The target is an ATPase from Armatimonadota, possibly a single domain of it: MEIKIHEIIVELDINQTQQNVWDAMLNRLPEWWPADFVGFPGKGKVKFEPVAGGRLYKETEEGGQLMWGNVVGIYPGEAIEISSIVTPAFGGPSLNFIRMALLGETGGVTKFRLSNTVMGHMSAEGEGSVTEGWQYLFGGLKTYCEAN

The starting minibinder: SRLANVPVFPPHEGSFENIREIVEIVLEEIPDGPDKDEIRRLFREVQEARAANASPKEVGRLKFLVMRAIAEALQ

Structure prediction before any mutation:
């Protein structure tokens, strides 16, 4: 099986200042993260440590923890970069590079771009599912920012 | 767990692999009601889209909707 590099890009316009979108991304991630986007097993909540080497992870009511990724970079007001590994148990192995970027503000509207580089396997249907997943997740950020 | 592939971060290929098996397991575990009916309806839409030769992107989108409905039902 050949390992390939795939790129998925999702862009949104968020009717909110870039400063406030940045604050939501950096400091208020658990507030906008969709409740049904935390996976299994068990009920849990997302945790985020917004520093280089910090964790993005799920914590269960029983005290279990599942790491989703690590912060690779914080570029103030501009971007957060996260690395993540999908293990064979979840359809990997694959390596994932994720960049959440703010591309500028015009008239109180911020352009947001999610870039996901995948090194591994990705079917055409999988690309559709993953793209929809990113759109759903960051649609949560958009909704949150526009209501606050 | 047998539901370990229900949506997690990041969205990935494995979350949507073997969707038929995941749906069958979930329908056995959750009570009858609107959540179960909605999962069945959405899975039927996946099957119908495939039969109609819908684009892989559209089939993928529908598969995500099935998995989201499952995640919501198990909250």
């Amino acid at each position: 099986m050949e390992i390939k590099i795939h790129e998925i890009i999702v862009e949104l316009d968020i009717n909110q200042t870039q400063q406030n979108v940045w604050d939501a991304m950096l400091n208020r991630l658990p507030e906008w993260w969709p409740a049904d986007f935390v996976g299994f097993p068990g009920k849990g909540k997302v945790k985020f440590e917004p520093v280089a080497g910090g964790r993005l992870y799920k914590e269960t009511e029983e005290g279990g923890q599942l790491m989703w990724g690590n912060v690779v970079g914080i570029y103030p007001g501009e971007a957060i970069e996260i690395s993540s590994i999908v293990t064979p148990a979840f359809g990997g192995p694959s390596l994932n590079f994720i960049r959440m970027a703010l591309l500028g503000e015009t008239g109180g509207v911020t352009k947001f771009r999610l870039s996901n580089t995948v090194m591994g396997h990705m079917s055409a249907e999988g690309e559709g599912s993953v793209t929809e997943g990113w759109q759903y997740l960051f649609g949560g950020l958009k909704t949150y920012c526009e209501a606050n | 767990s047998r539901l370990a592939n229900v949506p997690v971060f990041p969205p990935h290929e494995g979350s949507f692999e073997n969707i038929r098996e995941i749906v069958e397991i979930v329908l056995e575990e959750i009570p009858d009601g609107p959540d179960k009916d909605e999962i069945r309806r959405l899975f039927r839409e996946v099957q119908e889209a495939r039969a109609a030769n819908a684009s892989p992107k559209e089939v993928g989108r529908l598969k995500f909707l099935v998995m989201r409905a499952i995640a919501e039902a198990l909250q």

All structures and binding effects described here were computed, not measured.

## Design 1: Ala4Leu/Asn5Pro/Val8Thr

In the binder's opening loop, Ala4 grazed target Phe90, Asn5 rested against it, and Val8 met target Gly39. The design ranked about level with the start, which remained the running best. Leu4 and Pro5 made no lasting contact, while Thr8 reached Phe90, perhaps offsetting that loss.

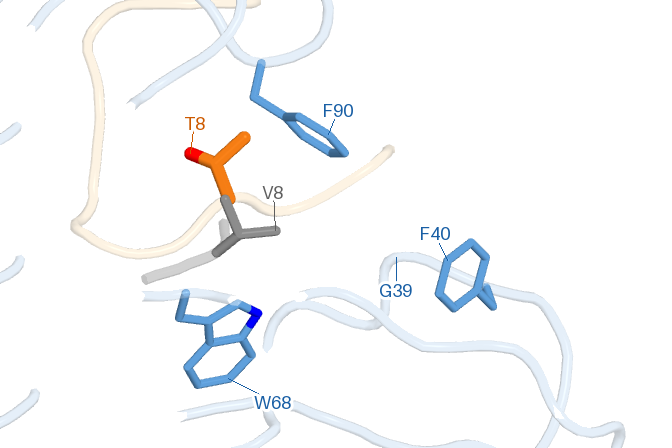
Val8Thr near target Gly39 and Phe90, with the old side chain gray, the new one orange and target residues blue. Throughout, dashed lines are the polar contacts of just the one model drawn; some don't hold up in repeat predictions, and the text doesn't count them.

## Design 2: Leu3Phe/Pro7Ala/Pro56Val

Loop residue Leu3 touched target Phe40, Pro7 shared a backbone hydrogen bond with target Gly39, and Pro56 in helix 3 met target Ala124 and Glu125. This combination ranked far worse. No reliable binding arrangement emerged, so contacts cannot explain why, though removing prolines may have loosened the backbone.

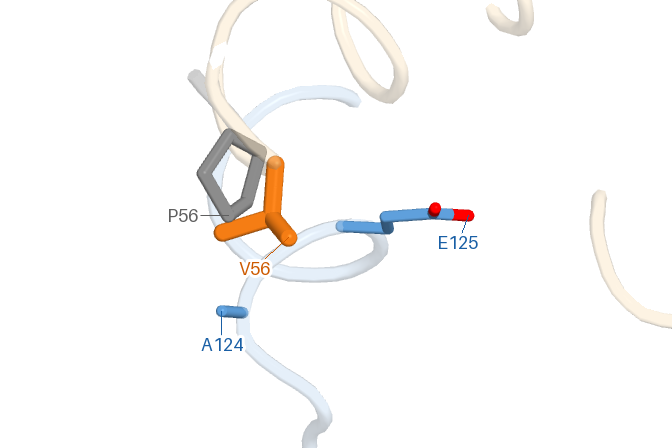
Pro56Val beside target Ala124 and Glu125.

## Design 3: Phe16Trp/Phe64Val/Glu72Leu

Phe16 in helix 1 touched target Ser129. In helix 3, Phe64 covered target Phe37, Glu132, Gly133 and Tyr136, and Glu72 lay near target Asp36. The mutations were expected to hurt. Trp16 made no stable contact, Leu72 skimmed Asp36, and Val64 reached only Ser129 and Glu132. Lost aromatic packing probably outweighed any relief of charge repulsion.

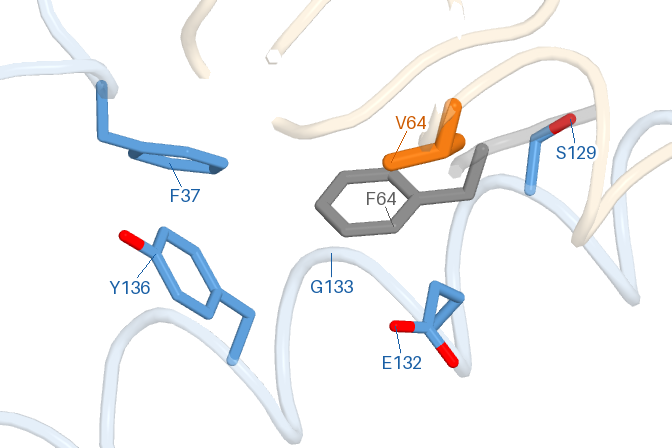
Phe64Val with target Phe37, Glu132 and Tyr136.

## Design 4: Glu13Val/Phe64Arg/Arg68Thr

Loop residue Glu13 hydrogen-bonded to target Ser123, while Phe64 and Arg68 both leaned on target Tyr136. The design ranked worse. It could not be placed reliably on the target, leaving weaker packing around Tyr136 as only a guess at the cause.

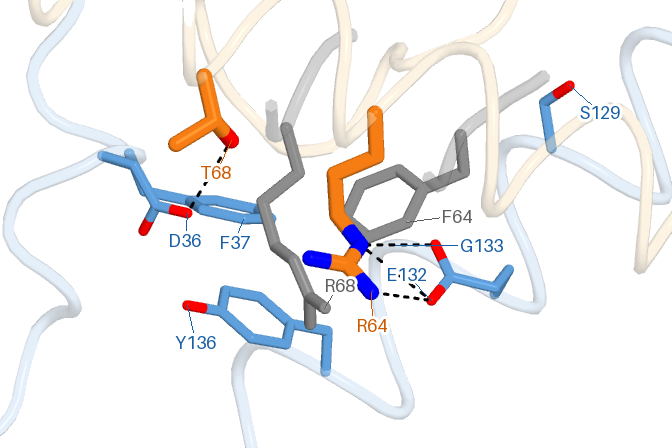
Phe64Arg/Arg68Thr near target Asp36, Glu132 and Tyr136.

## Design 5: Pro11Gly/Glu13Met/Glu72Arg

Loop residue Pro11 nestled among target Phe37, Val130, Gly133 and Trp134. Glu13 bonded to target Ser123, and Glu72 faced the like charge of target Asp36. Ranking better, this design became the running best.

The binder shifted. Gly11 only brushed Phe37, but Met13 entered a largely hydrophobic patch of target Trp68, Val86, Asn96, Ile98 and Trp134. Arg72 formed a salt bridge with Asp36 and a hydrogen bond with target Tyr136. Burying methionine and turning repulsion into attraction may both have contributed.

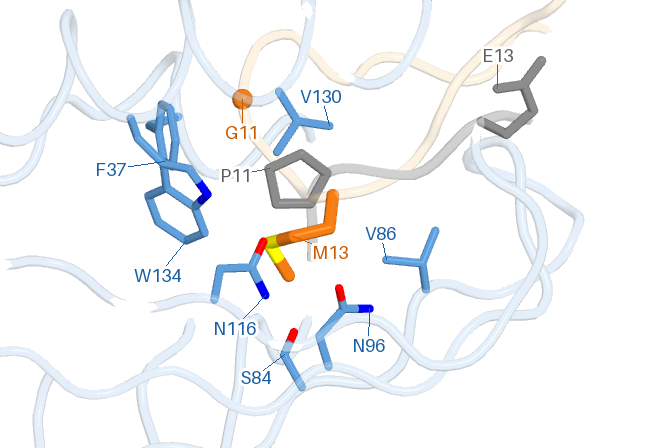
Pro11Gly/Glu13Met near target Phe37, Val86 and Trp134, with the old binder overlaid on the new pose.

## Design 6: Asn18Gln/Asp32Pro/Lys63Arg

Asn18 in helix 1 and Asp32 in a loop had no lasting target contacts, while Lys63 in helix 3 formed a salt bridge with target Glu125. These mutations were expected to help and joined those of design 5 in the running best.

The longer Gln18 hydrogen-bonded to the backbone of target Pro88, Arg63 added packing to the salt bridge, and Pro32 stayed off the interface. As the binder shifted again, its His12 bonded to the backbone of target Ala89 and Phe90, while its Met13 left target Trp68, Asn96 and Trp134. The new contacts or a stiffer loop could explain the gain.

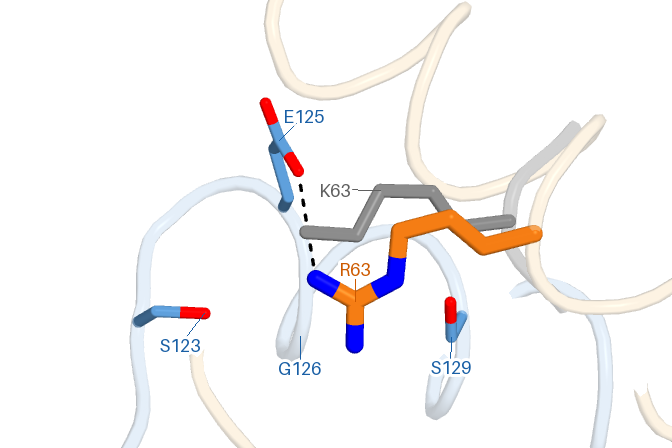
Lys63Arg beside target Glu125 and Ser129.

## Design 7: Val8Trp/Gly11Ala/Pro56Leu

Val8 lightly touched target Gly39, Phe40 and Phe90, Gly11 skimmed target Ser129 and Val130, and Pro56 met target Ala124 and Glu125. The result ranked far worse. Trp8 covered target Gly39 through Pro41 and Ala11 met target Phe37 and Val130, but Leu56 kept only Ala124. The contacts explain little, and altered backbone preferences may have mattered more.

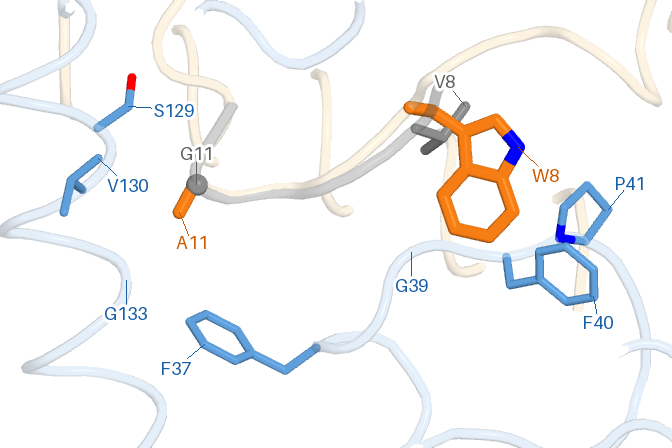
Val8Trp/Gly11Ala with target Phe37, Phe40 and Val130.

## Design 8: Ala4Tyr/His12Val/Arg50Ile

Ala4 grazed target Pro41, His12 lay against target Phe90, and Arg50 in helix 2 paired with target Glu125. The changes were expected to hurt badly. Tyr4 made only glancing contact, and Val12 left Phe90 for a backbone bond to target Ser129. Neither Ile50 nor binder Arg63 formed a salt bridge with Glu125, a plausible cost.

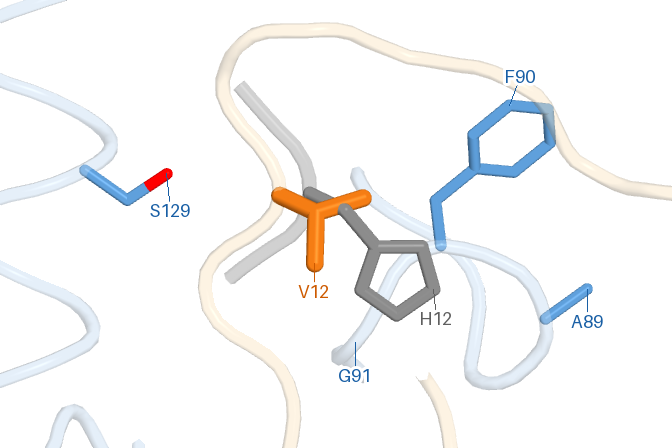
His12Val near target Ala89, Phe90 and Ser129.

## Design 9: Met13Gln/Gln18Asp/Arg63Phe

Met13 sat among target Val86, Gly91, Met122 and Val130, Gln18 bonded to target Pro88, and Arg63 paired with target Glu125. This design ranked far worse. The binder docked differently, with the new residues against target Ile85, Pro93 and Leu95. Losing hydrophobic and charged anchors together probably undermined the earlier arrangement.

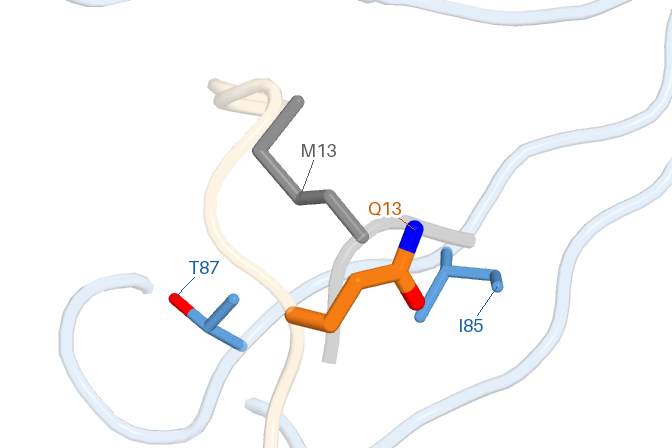
Met13Gln near target Ile85 and Thr87, with the old binder overlaid on the new pose.

## Design 10: Pro7Ile/Pro56Glu/Phe64His

Pro7 rested on target Ala89 and Phe90, Pro56 on target Ala124 and Glu125, and Phe64 along the target helix from Ser129 to Tyr136. A far worse ranking followed. Ile7 retained Phe90, His64 lost target Gly133, and binder His12 and Gln18 lost their bonds to the target backbone. Glu56 also put negative charge beside Glu125, which was probably unfavorable.

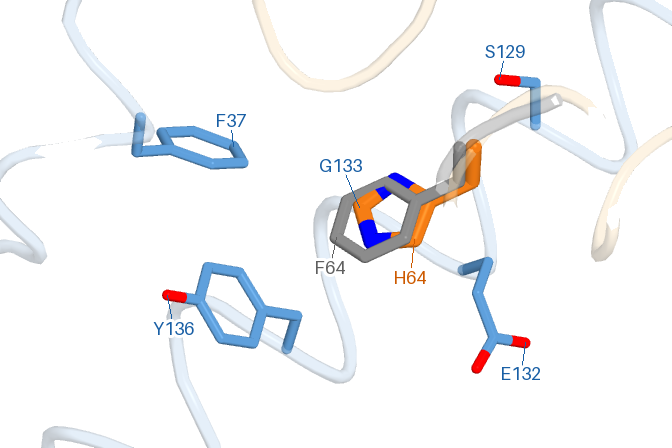
Phe64His with target Glu132, Gly133 and Tyr136.

## Design 11: Pro10Arg/His12Glu/Phe64Arg

In the loop, Pro10 touched target Asp36 and His12 held target Phe90, while Phe64 lay along the target helix. Together the mutations were expected to hurt greatly. The binder shifted: Arg10 merely brushed Phe90, Glu12 moved to target Ser129, and Arg64 lost target Gly133 and Tyr136. Charged side chains seemed poor substitutes for ring packing.

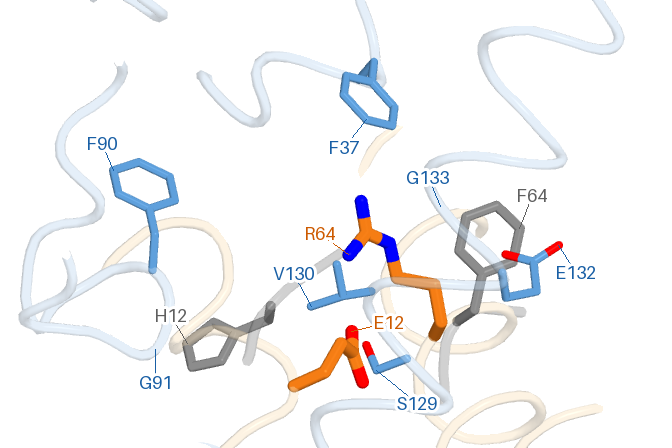
His12Glu/Phe64Arg near target Phe90, Ser129 and Glu132.

## Design 12: His12Phe/Met13Pro/Glu58Gln

His12 and Met13 both hydrogen-bonded to the backbone of target Phe90, while Glu58 in helix 3 had no regular target partner. The ranking hardly changed, and design 6 remained the running best. Phe12 and Pro13 lost those bonds but settled against target Phe90 and Gly91. That packing, with a new salt bridge from binder Arg61 to target Glu132, may have compensated.

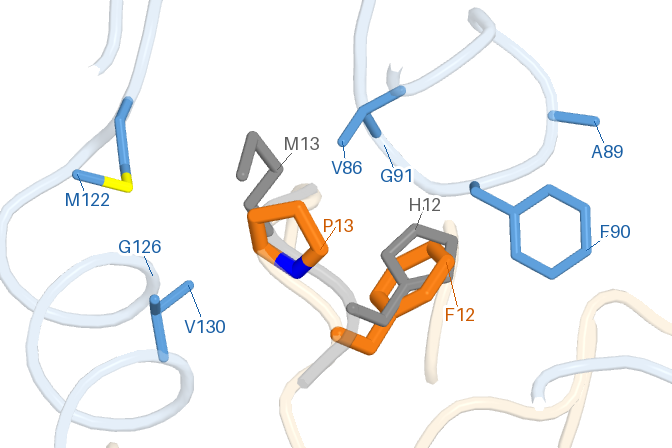
His12Phe/Met13Pro with target Val86, Phe90 and Gly91.

## Design 13: Pro7Ile/Val59Glu/Phe64Lys

Pro7 met target Ala89 and Phe90, Val59 in helix 3 touched target Glu125, and Phe64 covered target Gly133 and Tyr136. The design ranked far worse. No dependable complex was predicted, so repulsion between Glu59 and Glu125 and the loss of a ring remain tentative explanations.

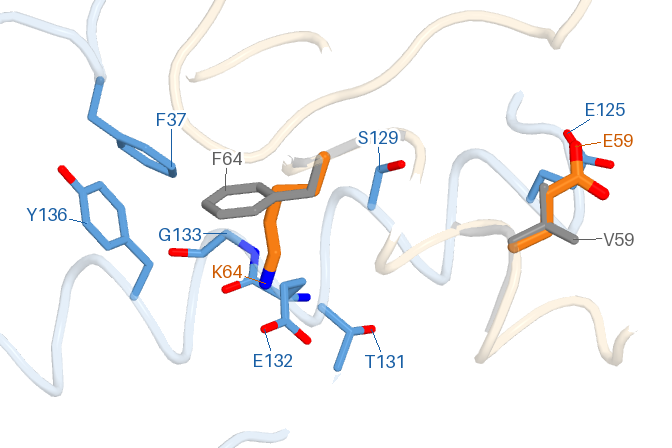
Val59Glu/Phe64Lys near target Glu125 and Tyr136, with the variant overlaid on the earlier pose.

## Design 14: His12Phe/Gln18Glu/Arg63Tyr

His12 and Gln18 bonded to the target loop spanning Pro88 to Phe90, and Arg63 paired with target Glu125. This set was expected to hurt. Phe12 still lay against Phe90, but Glu18 lost the Pro88 bond and Tyr63 touched Glu125 without a salt bridge. Since design 12 tolerated Phe12, the other mutations seemed likelier causes.

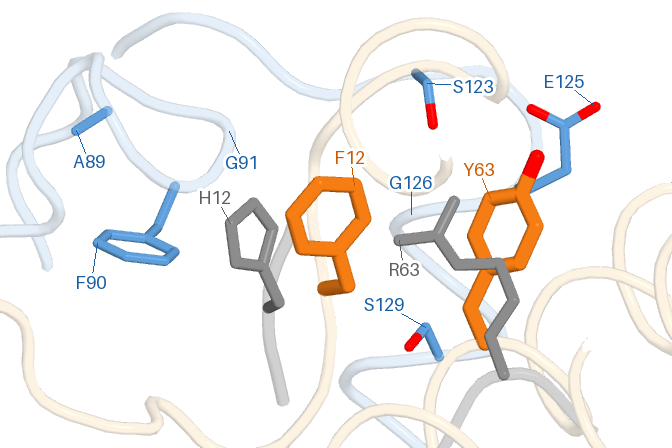
His12Phe/Arg63Tyr with target Phe90, Gly91 and Glu125.

## Design 15: Phe9Tyr/Phe16Leu/Phe64Trp

Loop residue Phe9 contacted target Phe37, Val38, Gly39 and Phe90, Phe16 grazed target Glu125, and Phe64 lined the target helix. The combination ranked far worse. Tyr9 lost Val38 but hydrogen-bonded to target Trp68, Leu16 made no lasting contact, and Trp64 kept the same partners. These modest contact changes do not explain so large a drop.

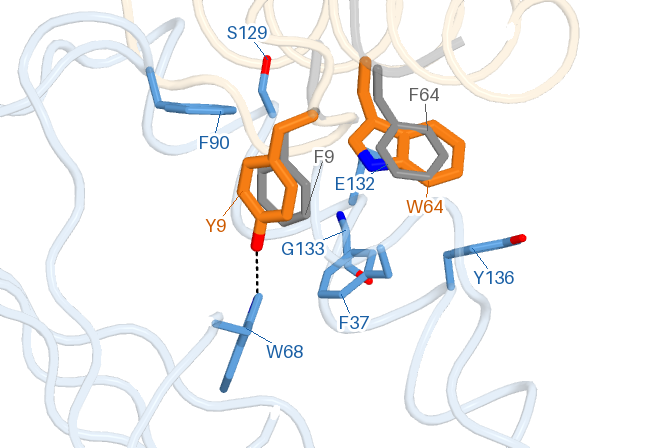
Phe9Tyr/Phe64Trp near target Phe37, Trp68 and Tyr136.

## Design 16: Phe9Ile/Met13Gln/Arg63Tyr

Phe9 lay against target Phe37 and Phe90, Met13 against target Val86 and Met122, and Arg63 against target Glu125. These replacements were expected to hurt severely. The binder adopted a different position, with Ile9 and Gln13 making only faint contact and Tyr63 on target Ile85. As in design 9, removing several anchors was the likely cause.

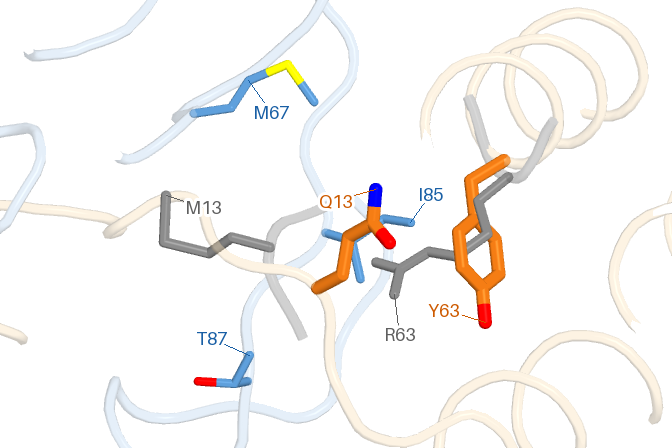
Met13Gln/Arg63Tyr near target Ile85 and Thr87, with the old binder overlaid on the new pose.

## What this target wants from a binder

Design 6 was best overall. Carrying Pro11Gly/Glu13Met/Asn18Gln/Asp32Pro/Lys63Arg/Glu72Arg, it ranked far better than the start and had a confidently predicted interface.

Its sequence: SRLANVPVFPGHMGSFEQIREIVEIVLEEIPPGPDKDEIRRLFREVQEARAANASPKEVGRLRFLVMRAIARALQ

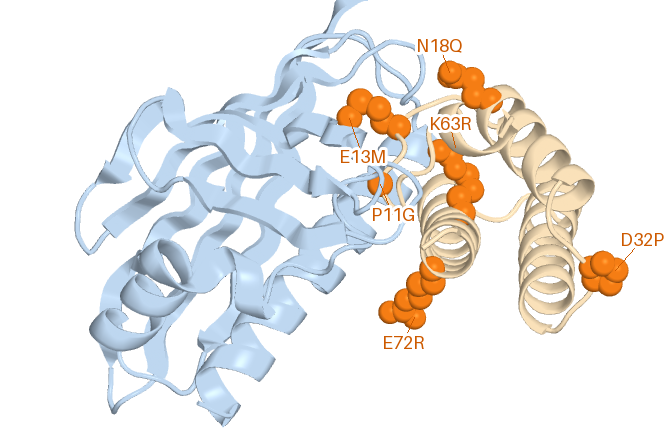
The final complex, with the target pale blue, the binder pale orange and side chains that differ from the start as orange spheres.

Mutations always came in groups, so preferences at single positions are inferences. The predictions favor positive charge facing the target's acidic residues: binder Arg50 and Arg63 at Glu125, and binder Arg72 at Asp36. They also favor phenylalanine at binder position 64, where a flat ring can lie over target Gly133 beside Tyr136. Every design replacing it ranked worse, even with tryptophan.

Around target Phe90, the predictions favor a binder loop with Phe9, a ring such as histidine or phenylalanine at 12, and a nonpolar residue such as methionine or proline at 13. Nearby, binder Gln18 supplies a hydrogen bond to the target backbone.

They argue against replacing binder Pro7 or Pro56, and against glutamine at binder position 13, acidic residues at 18, 56 or 59, and aromatic residues at 63.